# Shaping a nanobody against a MarR family regulator

A glutamate on a helix of the target, a MarR family transcriptional regulator from Eubacteriales Family XII. Incertae Sedis, lay at the heart of this site. The nanobody's CDR2 loop engaged it through backbone hydrogen bonds, while CDR1 and CDR3 rested nearby. All structures and changes in binding described here were computed, not measured.

Target sequence: MEPKKEVLNHLLVVMFNQILNIEEKALKKGPYKNLTLGELHVIEAIGYDATLTMSTIATKLDVTVGTLTIAMNNLVKKGYVSRVRSETDRRVVLICLTDLGQEAFMHHSAFHKEMINFTLSVLNPEEGDVLIRALEKMTAYFNQKYLE

Starting nanobody: QVQLVESGGGLVQAGGSLRLACIASGRTSSLYAMAWFRQAPGKEREFVAAIGLILGLTYYGESVKGRFTISRDNAKNTVYLQMNRLKPEDTAVYFCAAMRDYTYDYSDPSKYDFWGQGTQVTVSS

Backbone model:
Amino acid sequence: MEPKKEVLNHLLVVMFNQILNIEEKALKKGPYKNLTLGELHVIEAIGYDATLTMSTIATKLDVTVGTLTIAMNNLVKKGYVSRVRSETDRRVVLICLTDLGQEAFMHHSAFHKEMINFTLSVLNPEEGDVLIRALEKMTAYFNQKYLE
Amino acid sequence: QVQLVESGGGLVQAGGSLRLACIASGRTSSLYAMAWFRQAPGKEREFVAAIGLILGLTYYGESVKGRFTISRDNAKNTVYLQMNRLKPEDTAVYFCAAMRDYTYDYSDPSKYDFWGQGTQVTVSS
Repeated sequence: MEPKKEVLNHLLVVMFNQILNIEEKALKKGPYKNLTLGELHVIEAIGYDATLTMSTIATKLDVTVGTLTIAMNNLVKKGYVSRVRSETDRRVVLICLTDLGQEAFMHHSAFHKEMINFTLSVLNPEEGDVLIRALEKMTAYFNQKYLE
Repeated sequence: QVQLVESGGGLVQAGGSLRLACIASGRTSSLYAMAWFRQAPGKEREFVAAIGLILGLTYYGESVKGRFTISRDNAKNTVYLQMNRLKPEDTAVYFCAAMRDYTYDYSDPSKYDFWGQGTQVTVSS
């Protein structure tokens, strides 16, 4: 493996694992300890003020509706999520956050904002601009690949 | 409702140290950052230091960087400002502030929702 590719492989794996660990530690230290990271990401995908179908949320998370159902049942049990029936089609179940779910959403949003401030504080402006451009290119490539 | 109470101010000789404390009470679980600002007579409030309450990341004004340290004790809902190598120009009323609605700009006083009444710090030569 070329030295550049070996370094990049190491940095990507280590950084992703570090970010996940920081997220998990912040969750366990905060007021929403009974949530898993996966459940937090479902809360994020639902959104603060949105009312969405299961299929819409599953598409956002790139999982099957079947997989999402387990997490959603737990979130309803824990009091973070409500199910409501569509007014236009009673067979359609819509998903939204409860007040507790909105609180968890806001807490996790604040975590991301604090982490971004940390990232920017360790980079000079030129490094920040390069990082943004690189991430934009990689994100666009991955999105194009998945939409094929 | 959040209340902030500062303590630890006083008179100190130049080169000395003081430690300020800010105790938060009330609905403190909704706070996302706390900060210290200072105001000398006839001057605008100046940002001193801030700390994020989720990750503990710290931010300092240029005039105090390297001399002052902000820290927190989550168990006591208390934020501290350790002030070392104090100078006469550090003389001011020091205010504790807290942010409920998170923003990226920790140095802007208009972004802080709750304020203490202030504690006087006087540095003599």

Each mutant was built from, and compared with, the best design so far, called the parent. Replacements always refer to the binder.

## CDR3 beside the target's Asn117

Tyr102Glu replaced a CDR3 tyrosine that lay against the target's Ala110 and Lys113 and hydrogen-bonded to Asn117. In predicted binding, it made the nanobody far inferior to the parent. No reliable binding position emerged. Glutamate might seem a good partner for lysine, but its charge probably could not compensate for the lost ring and hydroxyl.

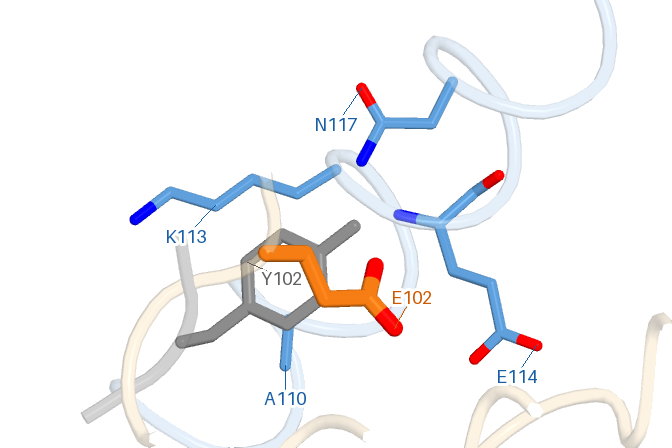
Tyr102Glu, with the old side chain gray, the new one orange, and target residues Ala110, Lys113, Glu114 and Asn117 blue. The close-ups each come from a single predicted structure, whose polar contacts are dashed; a bond that most other predictions lack is treated as absent in the text.

## CDR2 around the target's Glu114

Gly52Ser and Ile54Val came together. Gly52 only grazed the central glutamate, Glu114, while Ile54 made a backbone hydrogen bond to it and packed against the target's His107, Ala110 and Phe111. The predicted effect on binding was detrimental. The mutant could not be placed with confidence; valine may have underfilled the site, or serine crowded the loop.

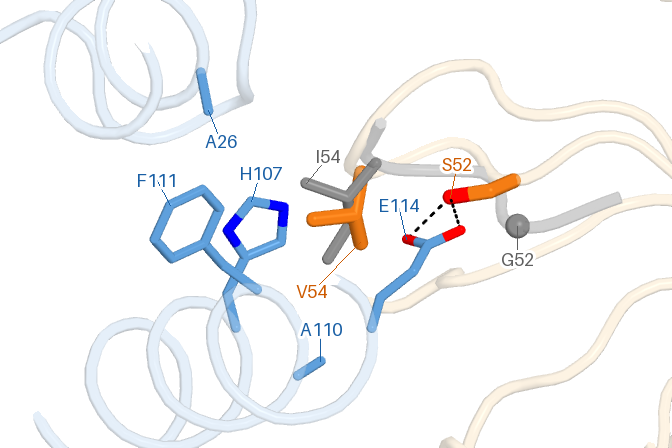
Gly52Ser and Ile54Val near target residues His107, Ala110, Phe111 and Glu114.

Gly52Asp and Ile54Thr altered the same residues facing the target's Glu114 and Phe111. This mutant was expected to bind far less strongly than the parent. Its placement was uncertain, but aspartate could have repelled Glu114, and threonine offered less nonpolar surface than isoleucine.

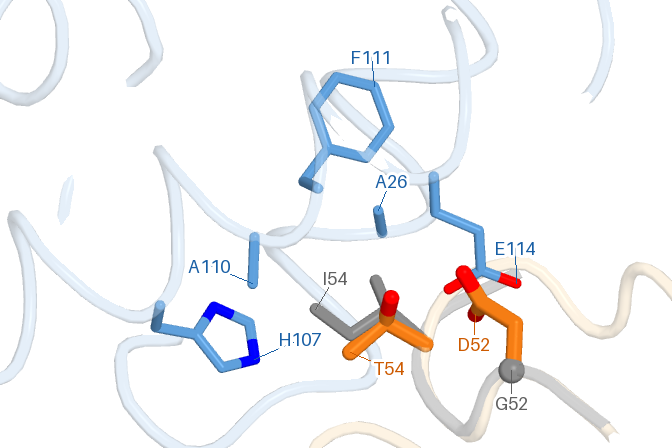
Gly52Asp and Ile54Thr, laid onto the parent's pose, near target residues His107, Phe111 and Glu114.

Leu55Arg and Gly56Tyr changed residues with backbone hydrogen bonds to Glu114; the leucine also nestled against the target's Phe111, Glu114 and Met115. With these replacements, the nanobody's modelled hold loosened greatly. No dependable arrangement was found. Arginine brought charge to a largely oily patch, and tyrosine may have strained a turn suited to glycine.

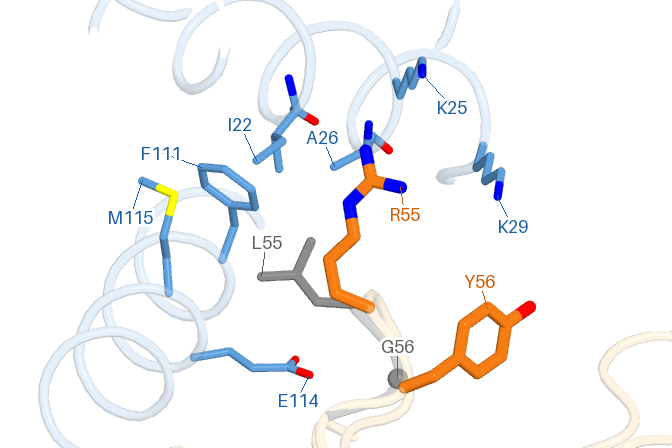
Leu55Arg and Gly56Tyr, laid onto the parent's pose, near target residues Ile22, Phe111, Glu114 and Met115.

Tyr32Met, in CDR1, accompanied Ile54Tyr. Both original residues touched the target's His107 and Ala110. Modelling suggested that the pair loosened binding severely relative to the parent. The new contacts were unresolved; tyrosine was perhaps too bulky for position 54, although the methionine could have contributed.

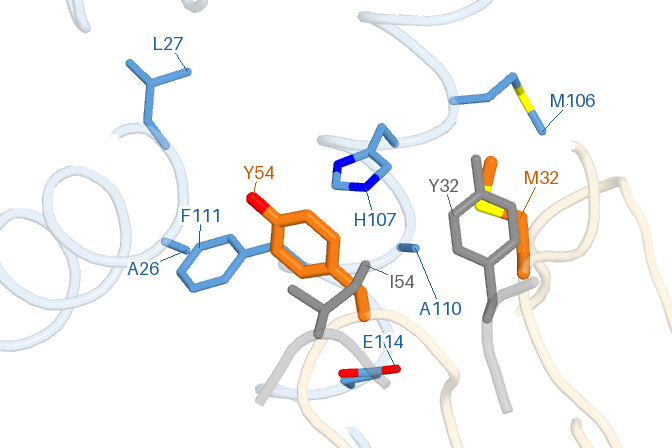
Tyr32Met and Ile54Tyr near target residues Met106, His107, Ala110 and Phe111.

Leu55Lys changed only the leucine lying on the target's Phe111, Glu114 and Met115. When it was applied, contact with the target was predicted to weaken sharply. No convincing complex formed. Like the earlier arginine mutant, this suggested that the patch suited a nonpolar side chain, despite the nearby negative charge.

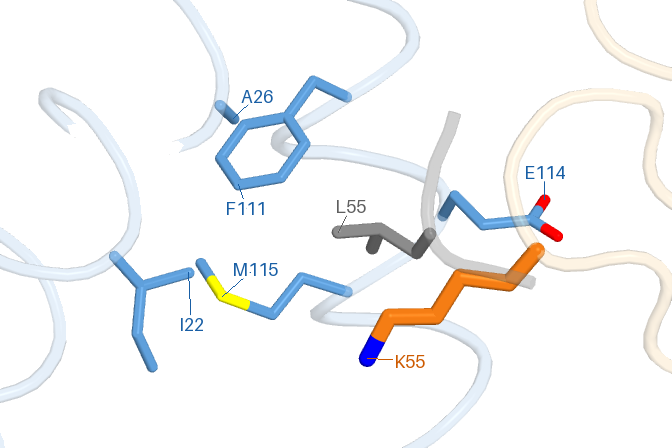
Leu55Lys near target residues Ile22, Ala26, Phe111, Glu114 and Met115.

Tyr32Thr was paired with Leu57Phe. Tyr32 rested on the target's His107 and Ala110, and Leu57 on Glu114 and Phe118, with a backbone hydrogen bond to Glu114. For predicted binding, the pair made the nanobody superior to the parent, and both were carried forward. Thr32 touched only Ala110, while Phe57 kept the leucine's contacts. An aromatic ring plausibly fitted better against Phe118, but neither replacement was tested alone.

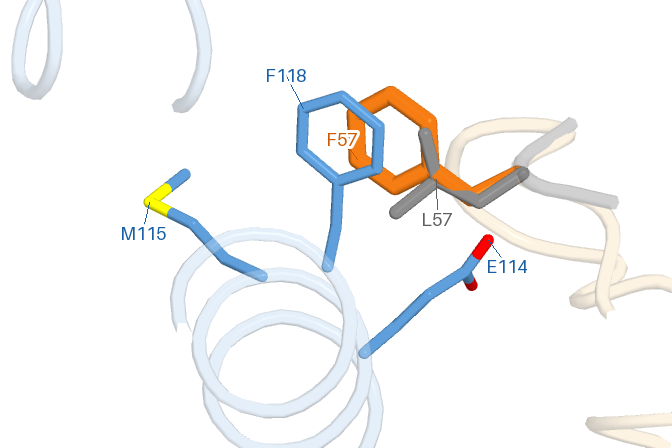
Leu57Phe near target residues Glu114, Met115 and Phe118.

Gly52Ser returned alongside Phe57Leu, changing the glycine that skimmed the target's Glu114 and the ring on Glu114 and Phe118. The computed effect on binding was strongly detrimental. The mutant had no well-defined position on the target. Crowding at position 52, lost aromatic packing, or both could have been responsible.

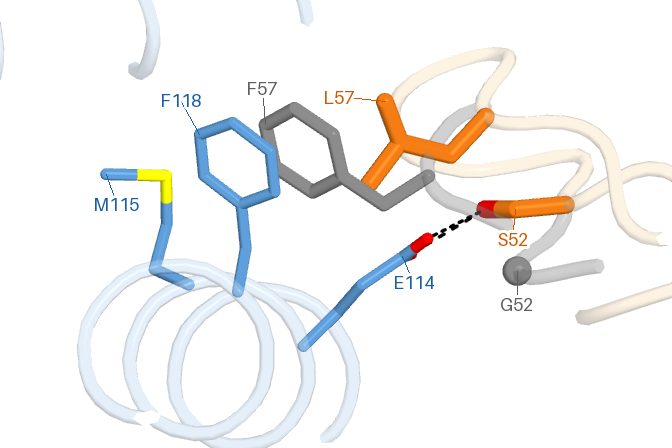
Gly52Ser and Phe57Leu near target residues Glu114, Met115 and Phe118.

## The CDR1 edge and the aromatic contacts

Arg27His replaced a CDR1 arginine that had no lasting contact with the target. The mutant was predicted to bind more strongly than the parent and took its place. His27 packed against the target's Glu103 and hydrogen-bonded to it. A compact ring probably held this contact more steadily than a long, flexible arginine could.

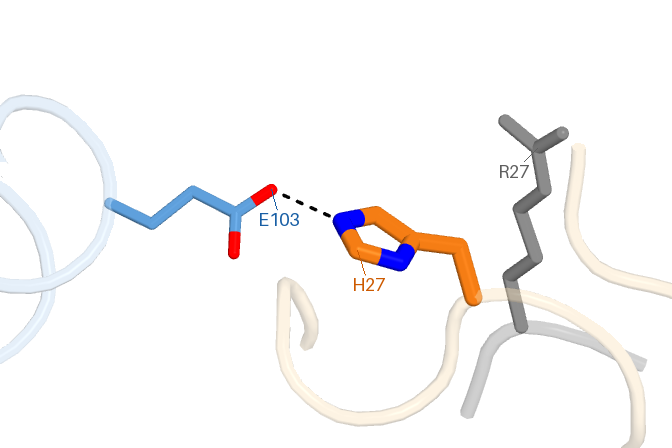
Arg27His near target residue Glu103.

His27Arg and Tyr102Phe followed. His27 engaged the target's Glu103, while Tyr102 lay across Ala110, Lys113 and Glu114 and hydrogen-bonded to Asn117. With this pair, the predicted hold on the target loosened greatly. Arg27 formed a salt bridge with Glu103. Phe102 kept the packing and made a backbone hydrogen bond to Lys113, but lost the bond to Asn117. The missing hydroxyl may have added to the cost of giving up histidine.

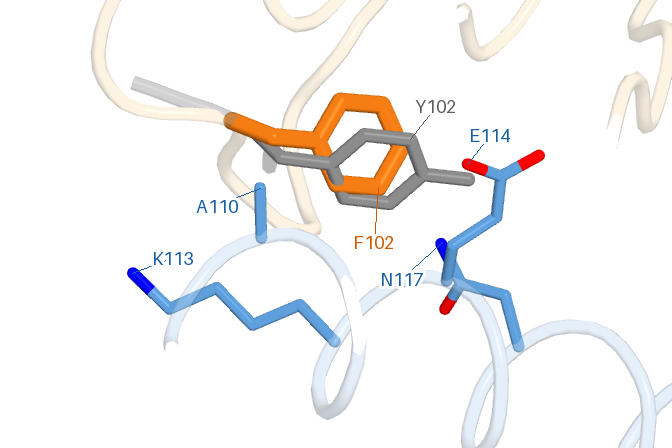
Tyr102Phe near target residues Ala110, Lys113, Glu114 and Asn117.

Phe57Leu and Tyr104Lys replaced the ring on the target's Glu114 and Phe118 and a CDR3 ring on Lys113, Ile116 and Asn117. Modelling suggested much looser binding than the parent's. No trustworthy placement resulted. Besides the loss of aromatic surface, the new lysine may have been repelled by the target's Lys113.

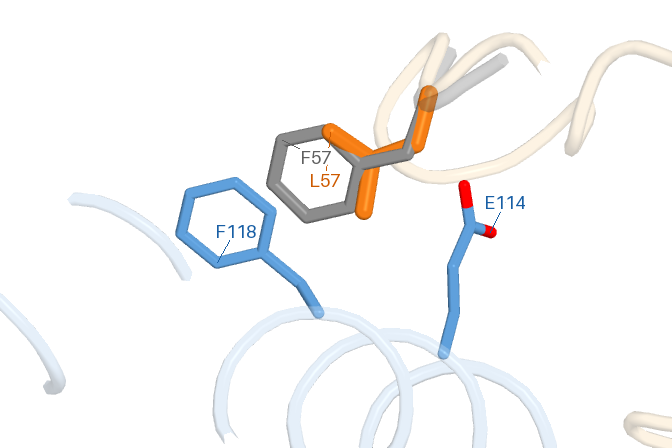
Phe57Leu near target residues Glu114 and Phe118.

Thr32Tyr and Phe57Leu restored the starting residues where threonine touched the target's Ala110 and phenylalanine touched Glu114 and Phe118. Once they were applied, binding was expected to weaken greatly. Tyr32 reached Met106, His107 and Ala110, Leu57 kept the ring's partners, and Tyr104 gained a backbone hydrogen bond to Asn117. However, His27 lost its hydrogen bond to the target's Glu103, and the binder's Ser29 left the target's Pro31. The larger residue at position 32 may have displaced CDR1.

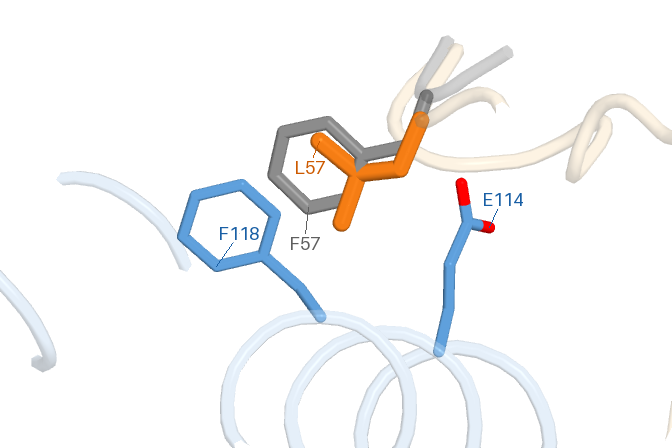
Phe57Leu beside the target's Glu114 and Phe118.

## CDR3 and its neighbours along the helix

Met99Ala and Tyr106Gly shortened two CDR3 residues. Met99 had no persistent target contact, and Tyr106 leaned on the target's Asn117. In computed binding, the mutant was superior to the parent, and both replacements were kept. Neither new residue touched the target steadily, while Tyr104 exchanged its packing on Asn117 for a backbone hydrogen bond. Removing bulk perhaps let the loop settle, though the contacts did not clearly explain the gain.

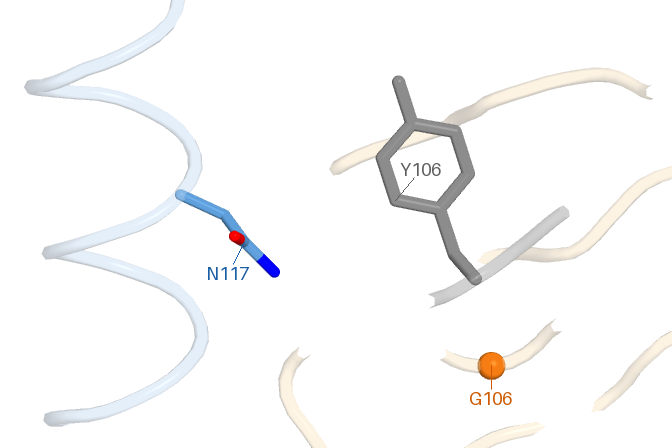
Tyr106Gly near target residue Asn117.

Arg100His came with Asp101Glu. Arg100 brushed the target's Met106, while Asp101 packed against it and formed a salt bridge with Lys113. The predicted effect on binding was about neutral, so the parent stayed. The new residues preserved those contacts, suggesting that either acid could serve. Tyr104 lost its backbone hydrogen bond to Asn117 without evident cost.

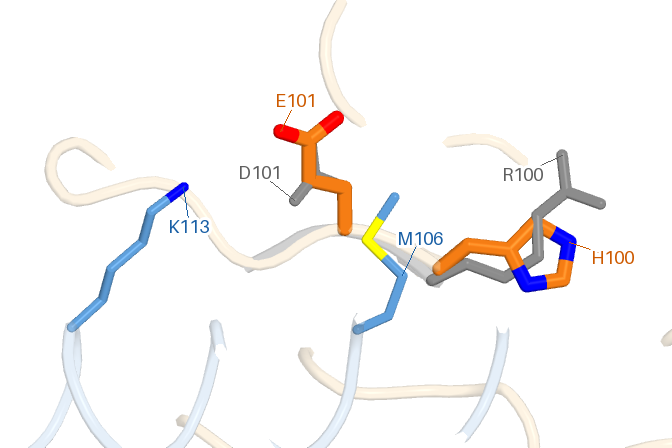
Arg100His and Asp101Glu near target residues Met106 and Lys113.

Phe57Val was combined with Tyr104Pro. Phe57 by now spanned the target's Glu114, Asn117, Phe118 and Ser121, and Tyr104 covered Lys113 and Ile116. The mutant was computed to bind far less strongly than the parent. Both positions kept their backbone hydrogen bonds, but Val57 reached only Glu114 and Phe118, and Pro104 lost the tyrosine's packing. The binder's Leu55 also left Phe118, and Tyr102 lost a backbone hydrogen bond to Lys113. The smaller side chains probably covered too little of the helix.

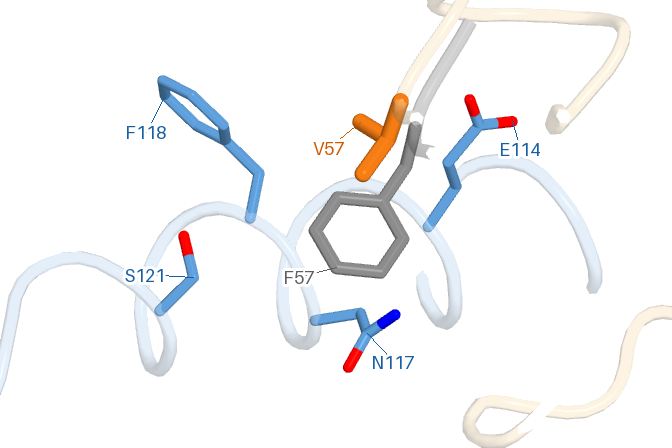
Phe57Val near target residues Glu114, Asn117, Phe118 and Ser121.

Ser107Asn changed a CDR3 serine with no stable partner on the target. With it, the nanobody's modelled hold was essentially unchanged, and the parent was retained. Asparagine found no steady partner either, which likely explained the tolerance.

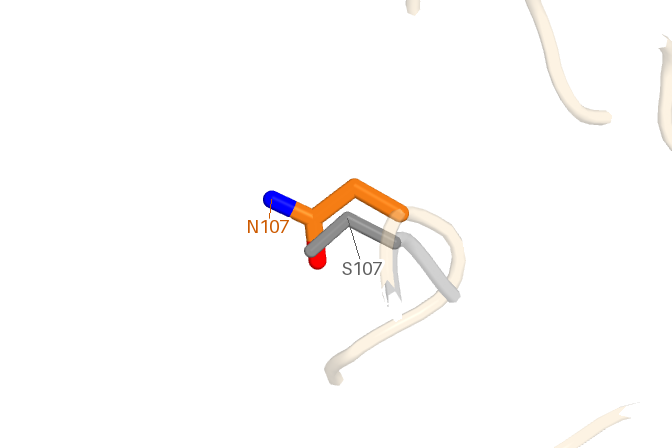
Ser107Asn, with no target residue close enough to be drawn.

## Small residues in CDR1 and CDR2

Ser29Gly and Gly52Ser altered the serine resting on the target's Pro31 and the glycine beside Glu114. The modelled complex suggested that they loosened binding greatly relative to the parent. Gly29 made a backbone hydrogen bond to the target's Tyr32. Ser52 hydrogen-bonded to Glu114, but Ile54 and Leu55 lost their backbone bonds to it, and Leu55 slipped off Phe118. Serine may have competed with its own loop for the glutamate. That fitted the poor showing of every mutant lacking Gly52, although each also carried another replacement.

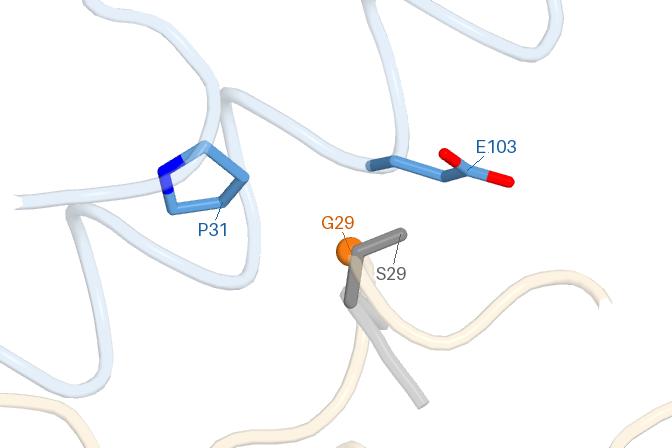
Ser29Gly near target residues Pro31 and Glu103.

## The whole interface

The best design carried Arg27His, Tyr32Thr, Leu57Phe, Met99Ala and Tyr106Gly. It was predicted to bind far better than the starting nanobody, with a confidently modelled interface.

Final sequence: QVQLVESGGGLVQAGGSLRLACIASGHTSSLTAMAWFRQAPGKEREFVAAIGLILGFTYYGESVKGRFTISRDNAKNTVYLQMNRLKPEDTAVYFCAAARDYTYDGSDPSKYDFWGQGTQVTVSS

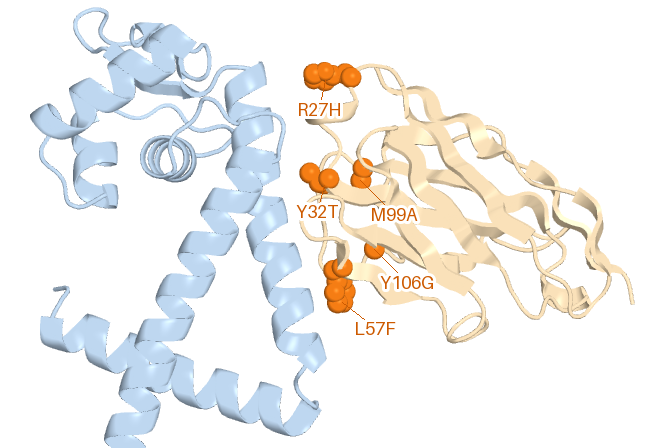
The final complex, with the target pale blue, the binder pale orange, and side chains that differ from the start as orange spheres.

The predictions favored a CDR2 that held the target's Glu114 through backbone hydrogen bonds from positions 54 to 57, with glycine at 52 and 56. Nonpolar side chains surrounded this centre: Ile54 against the target's His107, Ala110 and Phe111, Leu55 against Phe111, Met115 and Phe118, and Phe57 against Phe118.

In CDR3, they favored tyrosines at 102 and 104 along the target's Lys113 and Asn117, and small residues at 99 and 106 as a pair, while accepting either acid at 101. In CDR1, they preferred histidine at 27 facing the target's Glu103, and threonine at 32 in combination with Phe57.

The clearest things to avoid were positive charge at binder position 55 and negative charge at 102. Paired replacements also argued against adding a side chain at 52 or 56, exchanging Ile54, or removing the aromatic rings at 57 and 104. A new hydrogen bond or salt bridge did not improve predicted binding when the same mutant disrupted the central hydrogen bonds made by CDR2 or Tyr102.